The target is an RNA-binding protein, or possibly one domain of it.

Target sequence: MPSSWPPAPIGSTKKGKPPLPQAETTHGASAHVLPDDAIARERGPLRRCIVTRQTLPKEQMIRFVIGPMRELVPDPGGRLPGRGLWLVARDDVLRKALKQGAFAKAARGSVGVPGDLGALIVSALRQRVLDFLGFARRSGEAVAGREAVLDWLRHDKVALLIQASDGSPAERSRLLGGRTEGLEFPVLTPLTAAELGGVFGRERAVHVAVSPGRMVSSLQAETARLAGFVAV

Starting binder sequence: MSDRLRLEFVLLFLEFMREKERIKYIFSPLSDDDKKERDEKREEALDKILEKYLKKFFKIIDEKDKKAYEKWFRKVFEEFFRDFRRR

The predicted pose of the binder on its target:
């Protein structure tokens, strides 16, 4: 491979780059070191969907950017450079965007949409949930299996409950003693038993509990976005 | 770019972004001690991931397009390191 591709070292960074001047924008404005207009356009917690025109928190949406050769690139982490195109994180909204050519319209030009874009988004969101669960497991903030989860429930250690999407309704109901309301924590079902099991080194896991900790908000946000594309 | 190559590029790019994000969690500050050493290890890990993925991208990017992709990857890299800088 040509060596003309090394990344710029942090220490050789440019006039517009962040922490050298540490333009932590001491004002609420984007007068910090970055190209102001580019950064200002991405500021704030709210974004407008190019299809529904709703303005919602970024955490409920999927960002897309246009790559160098006009590729449409999903950006579920929100970290890619360039102007973002935003959709509400729902399958019906994505289908409308594709049917109506909303990406090309918003990008004011041709856009190369990858085949199976919906499947790409689902796969990316599933992987993000699985990664955050893996981090929670390693830090001792998640357990799998009926007995372990019941133990955590009895000791009020549960901030989030995840149940397998392909588990039987009876199996899911038995864990909670039939309760479906008044719970002190959200209950989410975005992943299969095989996927959950894989995080914990098992073939299957139907029940996963997450304790209060730094992964809960990430897990809730990512799981909620995934739920917009996954039936159940 | 054909639909197959476009899909391959997006899949590869999503994988690259996932590995970048993973570094953020592995090398995030857990305490104040040894920040300089931790920052150096984080930078080394990122350089290795970038080198690995640039090789993979070179297999699917036409020679005439390499400069545009290189410029874009530099911006991606700058955004990643900006998130890790403090003080």

The structures and binding outcomes that follow are all computed, not measured.

The first variant carries L50->W in helix 2 of the binder, where the leucine has no steady contact with the target. Were the binder to take on this mutation, the predicted result would be a loss of binding. The variant has no reliable pose, and no lost contact explains why, although the bulky indole may disturb the binder's own packing.

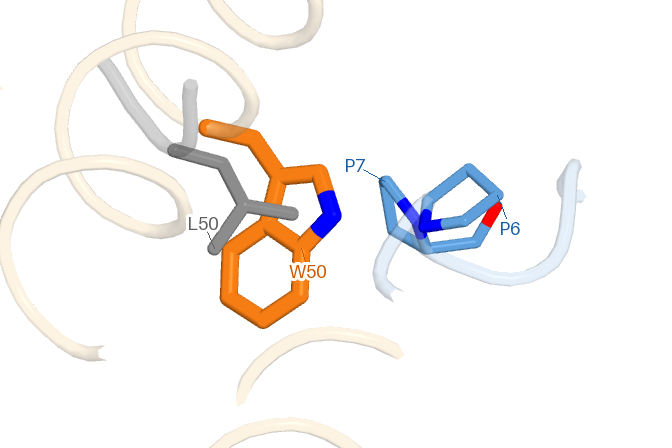
L50->W laid onto the earlier pose near target P6 and P7, with the old side chain gray, the new one orange and target residues blue. The close-ups each come from a single predicted structure, whose polar contacts are dashed; the discussion ignores those that don't recur across predictions.

Y69->R + E79->L alters helix 3. Binder Y69 packs against target P68, M69 and E71 and hydrogen-bonds to E71, whereas binder E79 only grazes target R79. Built from the working design, this variant is predicted to be the weaker binder. It cannot be placed with confidence. Losing the tyrosine's contacts is a plausible cause, but the pair does not separate the two mutations.

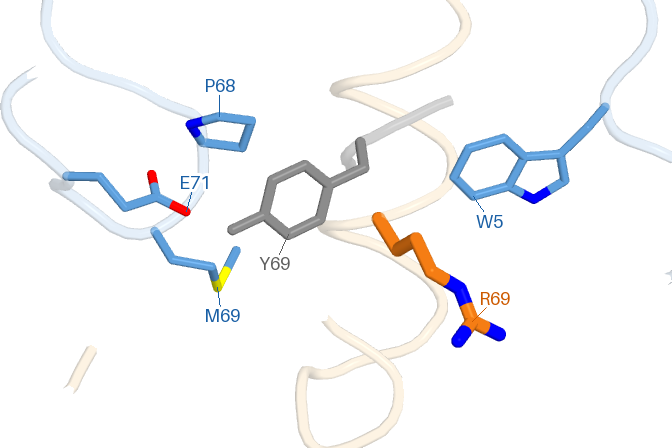
Y69->R laid onto the earlier pose, with target W5, P68, M69 and E71.

R85->S shortens an arginine near the binder's C-terminus that brushes target G11. Per the model, binding moves downward relative to the working design. No dependable pose emerges, and so marginal a contact does not account for the loss.

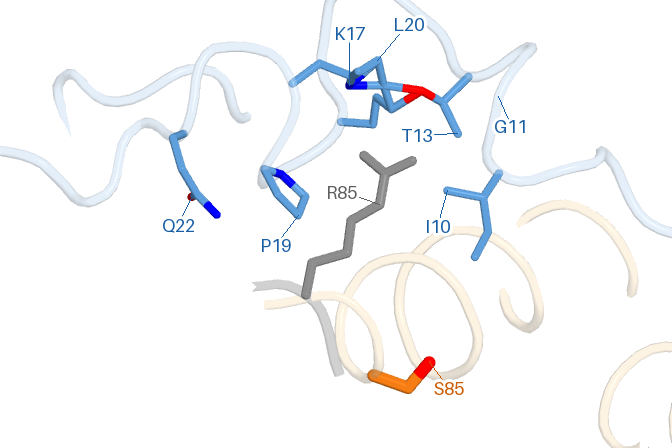
R85->S laid onto the earlier pose, near target I10, G11 and T13.

E70->D + R74->K preserves both charges in helix 3. Binder E70 rests on target S4 and W5 and hydrogen-bonds to the W5 backbone, while R74 skims target S4, P6 and P7. The pair is likely detrimental to binding. The pose is unresolved. Aspartate may be too short to reach the backbone, though the lysine could also contribute.

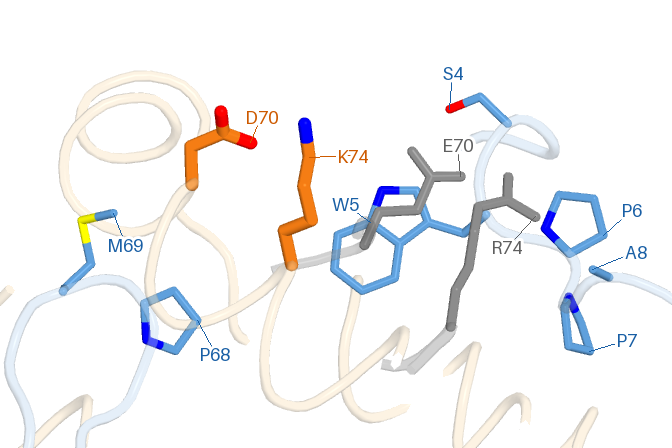
E70->D + R74->K laid onto the earlier pose, beside target S4, W5, P6 and P7.

E70->G removes the same glutamate side chain, which touches target S4 and W5, and changes nothing else. The predicted grip on the target loosens, and the variant finds no convincing placement. Glycine can make no side-chain hydrogen bond and also tends to destabilize helices, so either effect could be responsible.

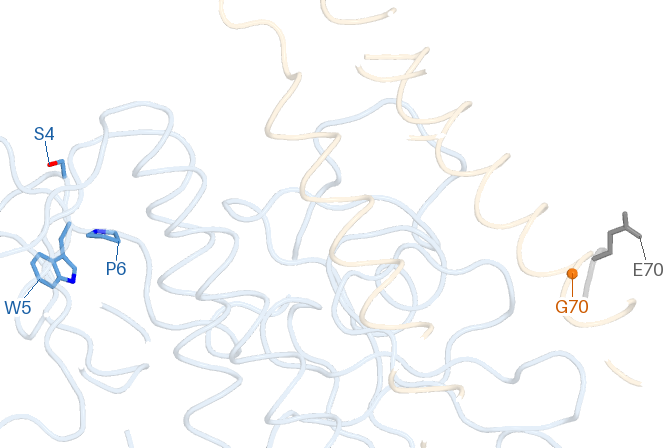
E70->G beside target S4, W5 and P6.

F58->K + E70->K replaces two binder residues that meet target W5; F58, in helix 2, also contacts target P2. With both lysines, the expected result is a loss of binding. The model offers no trustworthy pose. Trading an aromatic ring for a charge and reversing the glutamate's charge could each disrupt the contact with the target's N-terminal segment.

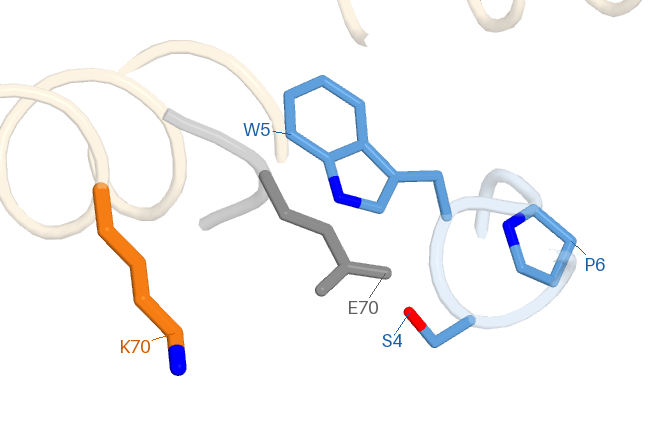
E70->K laid onto the earlier pose, with target S4, W5 and P6.

Y69->R is next made alone, replacing the binder ring that lies against target P68, M69 and E71. Compared with the working design, this variant is computed to bind more weakly. Its pose is uncertain. Arginine could in principle pair with E71, but charge apparently cannot substitute for the ring's fit. Since this mutation is sufficient for a predicted loss, the earlier pair says little about leucine at binder position 79.

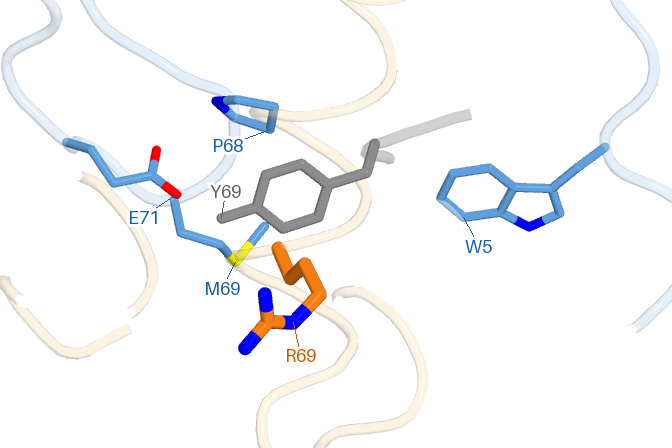
Y69->R laid onto the earlier pose, among target W5, P68, M69 and E71.

F13->Y adds a hydroxyl to a helix 1 ring that packs against target V73 and L80. Modelled binding moves downward, and no firm pose is obtained. This nonpolar patch may have neither room nor a hydrogen-bonding partner for the hydroxyl.

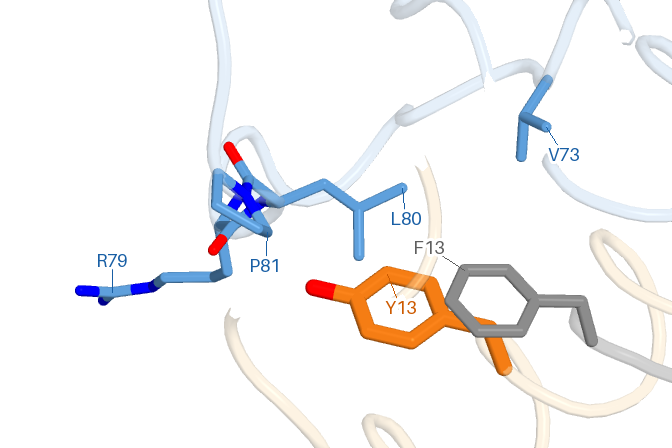
F13->Y laid onto the earlier pose, with target V73, R79, L80 and P81.

Y69->W puts a larger aromatic in place of the binder tyrosine that contacts target P68, M69 and E71. The mutation is likely detrimental to binding, and the complex is again poorly defined. Taken with the arginine result, this suggests that the site favors tyrosine's particular combination of ring size and hydroxyl position.

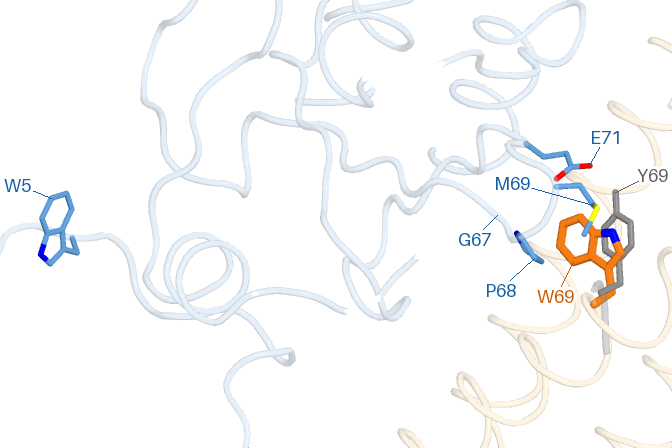
Y69->W with target W5, G67, P68, M69 and E71.

R6->I + Y25->F changes both ends of helix 1. Binder R6 lies along target G112, V113 and P114 and hydrogen-bonds to the G112 backbone, while Y25 sits against target F132, F135 and M215. The modelled grip tightens, and this variant becomes the working design. In a shifted pose, I6 packs against G112 and P114, F25 keeps the tyrosine's partners, and binder E79 reaches target P81. Both mutations present less polar side chains to largely nonpolar surfaces, which probably lowers the cost of burial, but neither can be credited alone.

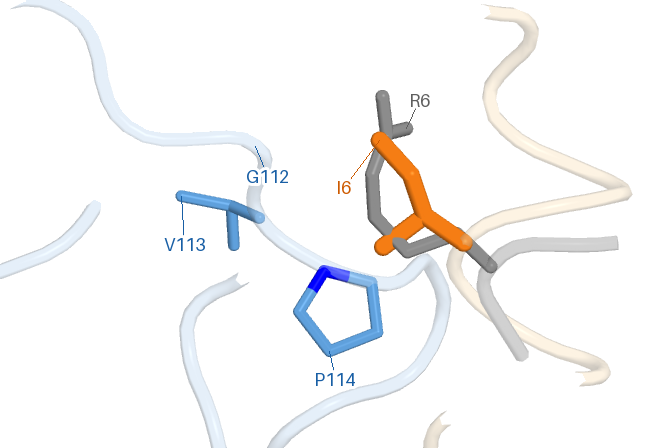
R6->I beside target G112, V113 and P114.

E79->I replaces the helix 3 glutamate that now leans on target P81. The predicted result is an improvement in binding, and the mutation is carried forward. I79 itself only grazes target R79, but the binder repositions. Its D3 contacts target P114 and hydrogen-bonds to the G115 backbone, and I6 exchanges target G112 for L120, while binder V10 leaves target P74 and L11 leaves L120. Removing a charge from beside a proline may help, although these mixed changes give no clear explanation.

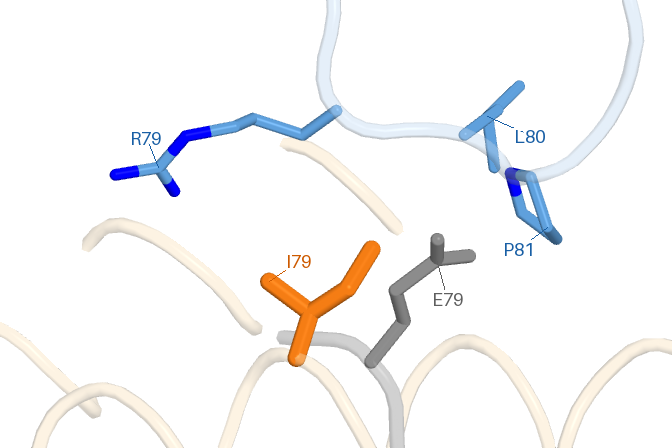
E79->I with target R79, L80 and P81.

D83->E lengthens an acidic residue in helix 3 that formed a salt bridge with target R79 at the start but now scarcely reaches it. This variant is predicted to be the stronger binder and becomes the working design. E83 restores the salt bridge, probably because the extra methylene spans the gap. The pose also moves: binder I6 returns from target L120 to G112, F9 and V10 regain target E71 and P74, respectively, and D3 loses its recent contacts.

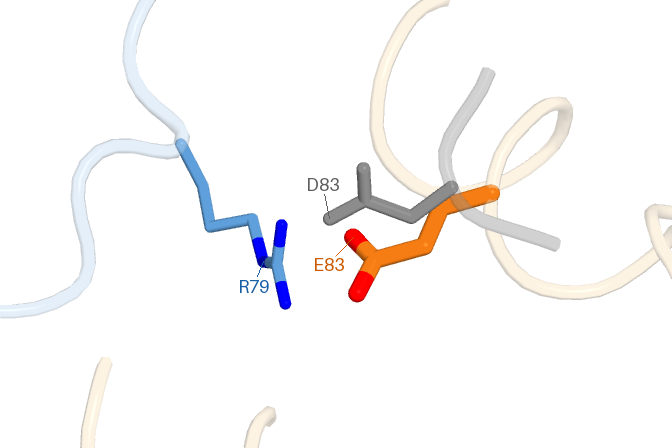
D83->E beside target R79, with the old binder laid onto the new pose.

E43->A + K55->L alters helix 2, where binder E43 has no steady target contact and K55 just brushes target M1. Per the model, binding moves neither up nor down, so the working design is retained. Although the pose shifts, neither new residue engages the target consistently, which probably explains the indifference.

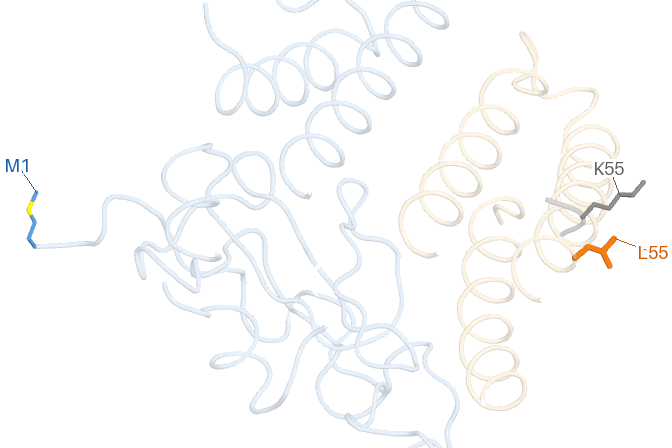
K55->L near target M1.

F9->T + M17->A shrinks two helix 1 residues, F9 lying against target E71 and M17 against target L80. The pair is likely beneficial for binding and is carried forward. T9 both packs against and hydrogen-bonds to E71, and A17 still touches L80. As the pose adjusts, binder F13 exchanges target L80 for P68, F16 reaches L80, and E21 meets target R79. Binder V10 loses target P74, and Y69 no longer packs against E71. A hydroxyl suits a carboxylate better than a phenyl ring does, and smaller side chains may let the helix settle differently, but the individual contributions are unknown.

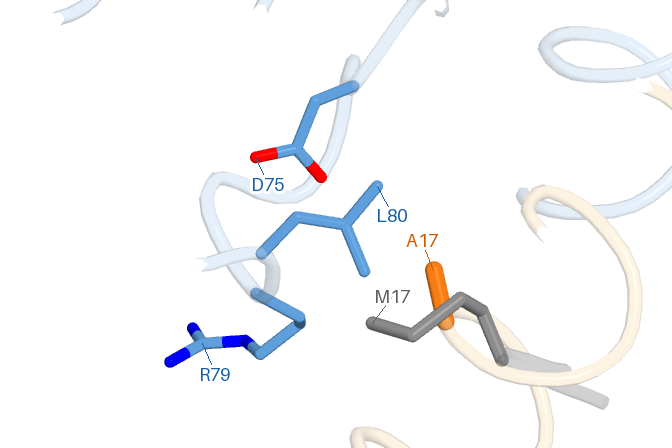
M17->A with target D75, R79 and L80.

K66->I + F80->H changes two helix 3 residues that lack steady target contacts. The predicted grip neither tightens nor loosens, and the pair is not adopted. The pose shifts, but both replacements remain out of steady contact, so their chemistry probably matters little to the interface.

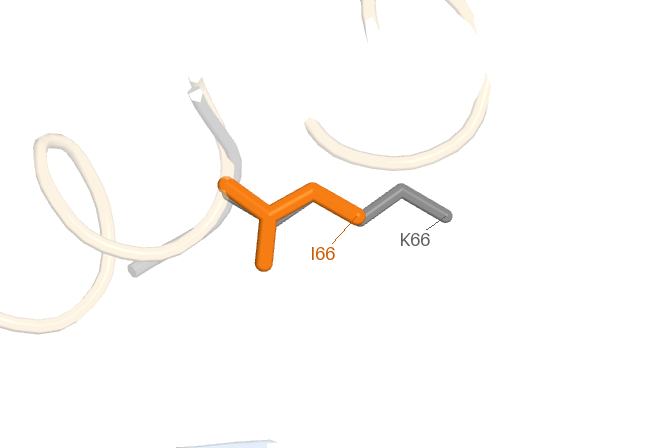
K66->I with the old binder laid onto the new pose and no target residue close enough to draw.

F13->V reduces the binder ring that now spans target G67, P68 and V73. The expected result is a loss of binding, and the working design stands. V13 touches target V73 and L80 but not G67 or P68. In the altered pose, binder T9 loses its packing and hydrogen bond with target E71, F16 leaves target L80, and K20 approaches the like-charged target R79. New contacts from binder V10 to target P74 and binder F80 to R79 apparently do not compensate. Together with the tyrosine result, this suggests that position 13 needs a large, wholly nonpolar side chain.

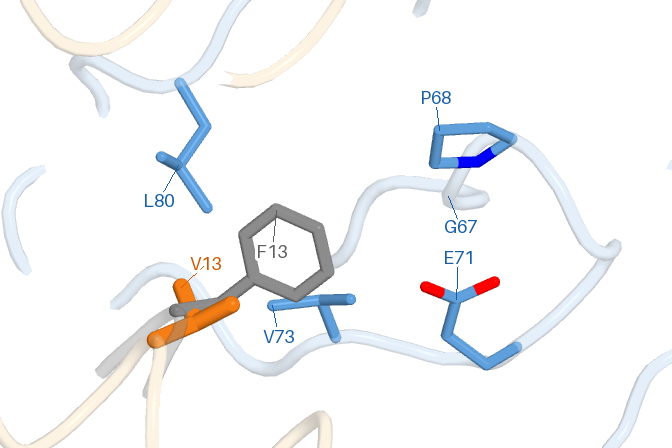
F13->V with target G67, P68, E71, V73 and L80.

The best design overall combines R6->I + F9->T + M17->A + Y25->F + E79->I + D83->E. It is predicted to bind far better than the starting design, and its interface is modelled with confidence.

Final binder sequence: MSDRLILETVLLFLEFAREKERIKFIFSPLSDDDKKERDEKREEALDKILEKYLKKFFKIIDEKDKKAYEKWFRKVFEIFFREFRRR

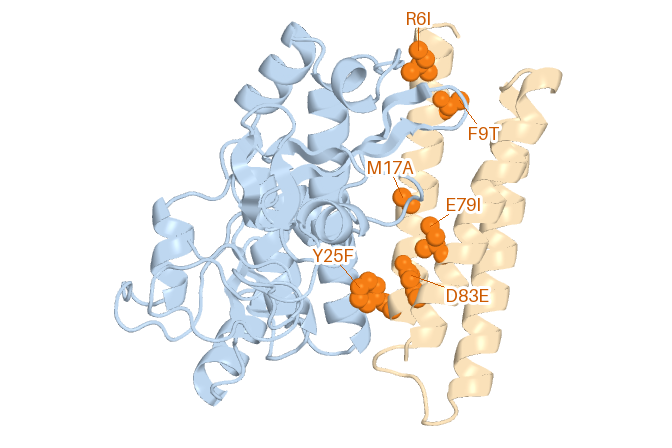
The final complex, with the target pale blue, the binder pale orange and side chains that differ from the start shown as orange spheres.

For this target, the predictions favor a largely nonpolar face on binder helix 1. I6 and V10 cover target P114, L7 and L11 meet L120, F13 spans G67, P68 and V73, F16 and a small A17 meet L80, and F25 lies against F132, F135 and M215. In helix 3, binder Y69 and W72 contact target P68, while W72, V76 and I79 gather around P81. The preferences at positions 6 and 25, and at 9 and 17, are supported only as pairs.

The favored polar groups have specific partners. The hydroxyls of binder T9 and Y69 bond to target E71, binder R18 and R22 pair with target D131, and binder E21 pairs with target R79 and R128. Glutamate is preferred to aspartate at binder position 83, although its salt bridge is not evident in the final model.

The predictions argue against tyrosine or valine at binder position 13, arginine or tryptophan at 69, and probably added positive charge near target R79. They also caution against replacing binder L50, E70 or R85, whose variants fare worse in the starting background even though these residues make no steady target contact in the final design.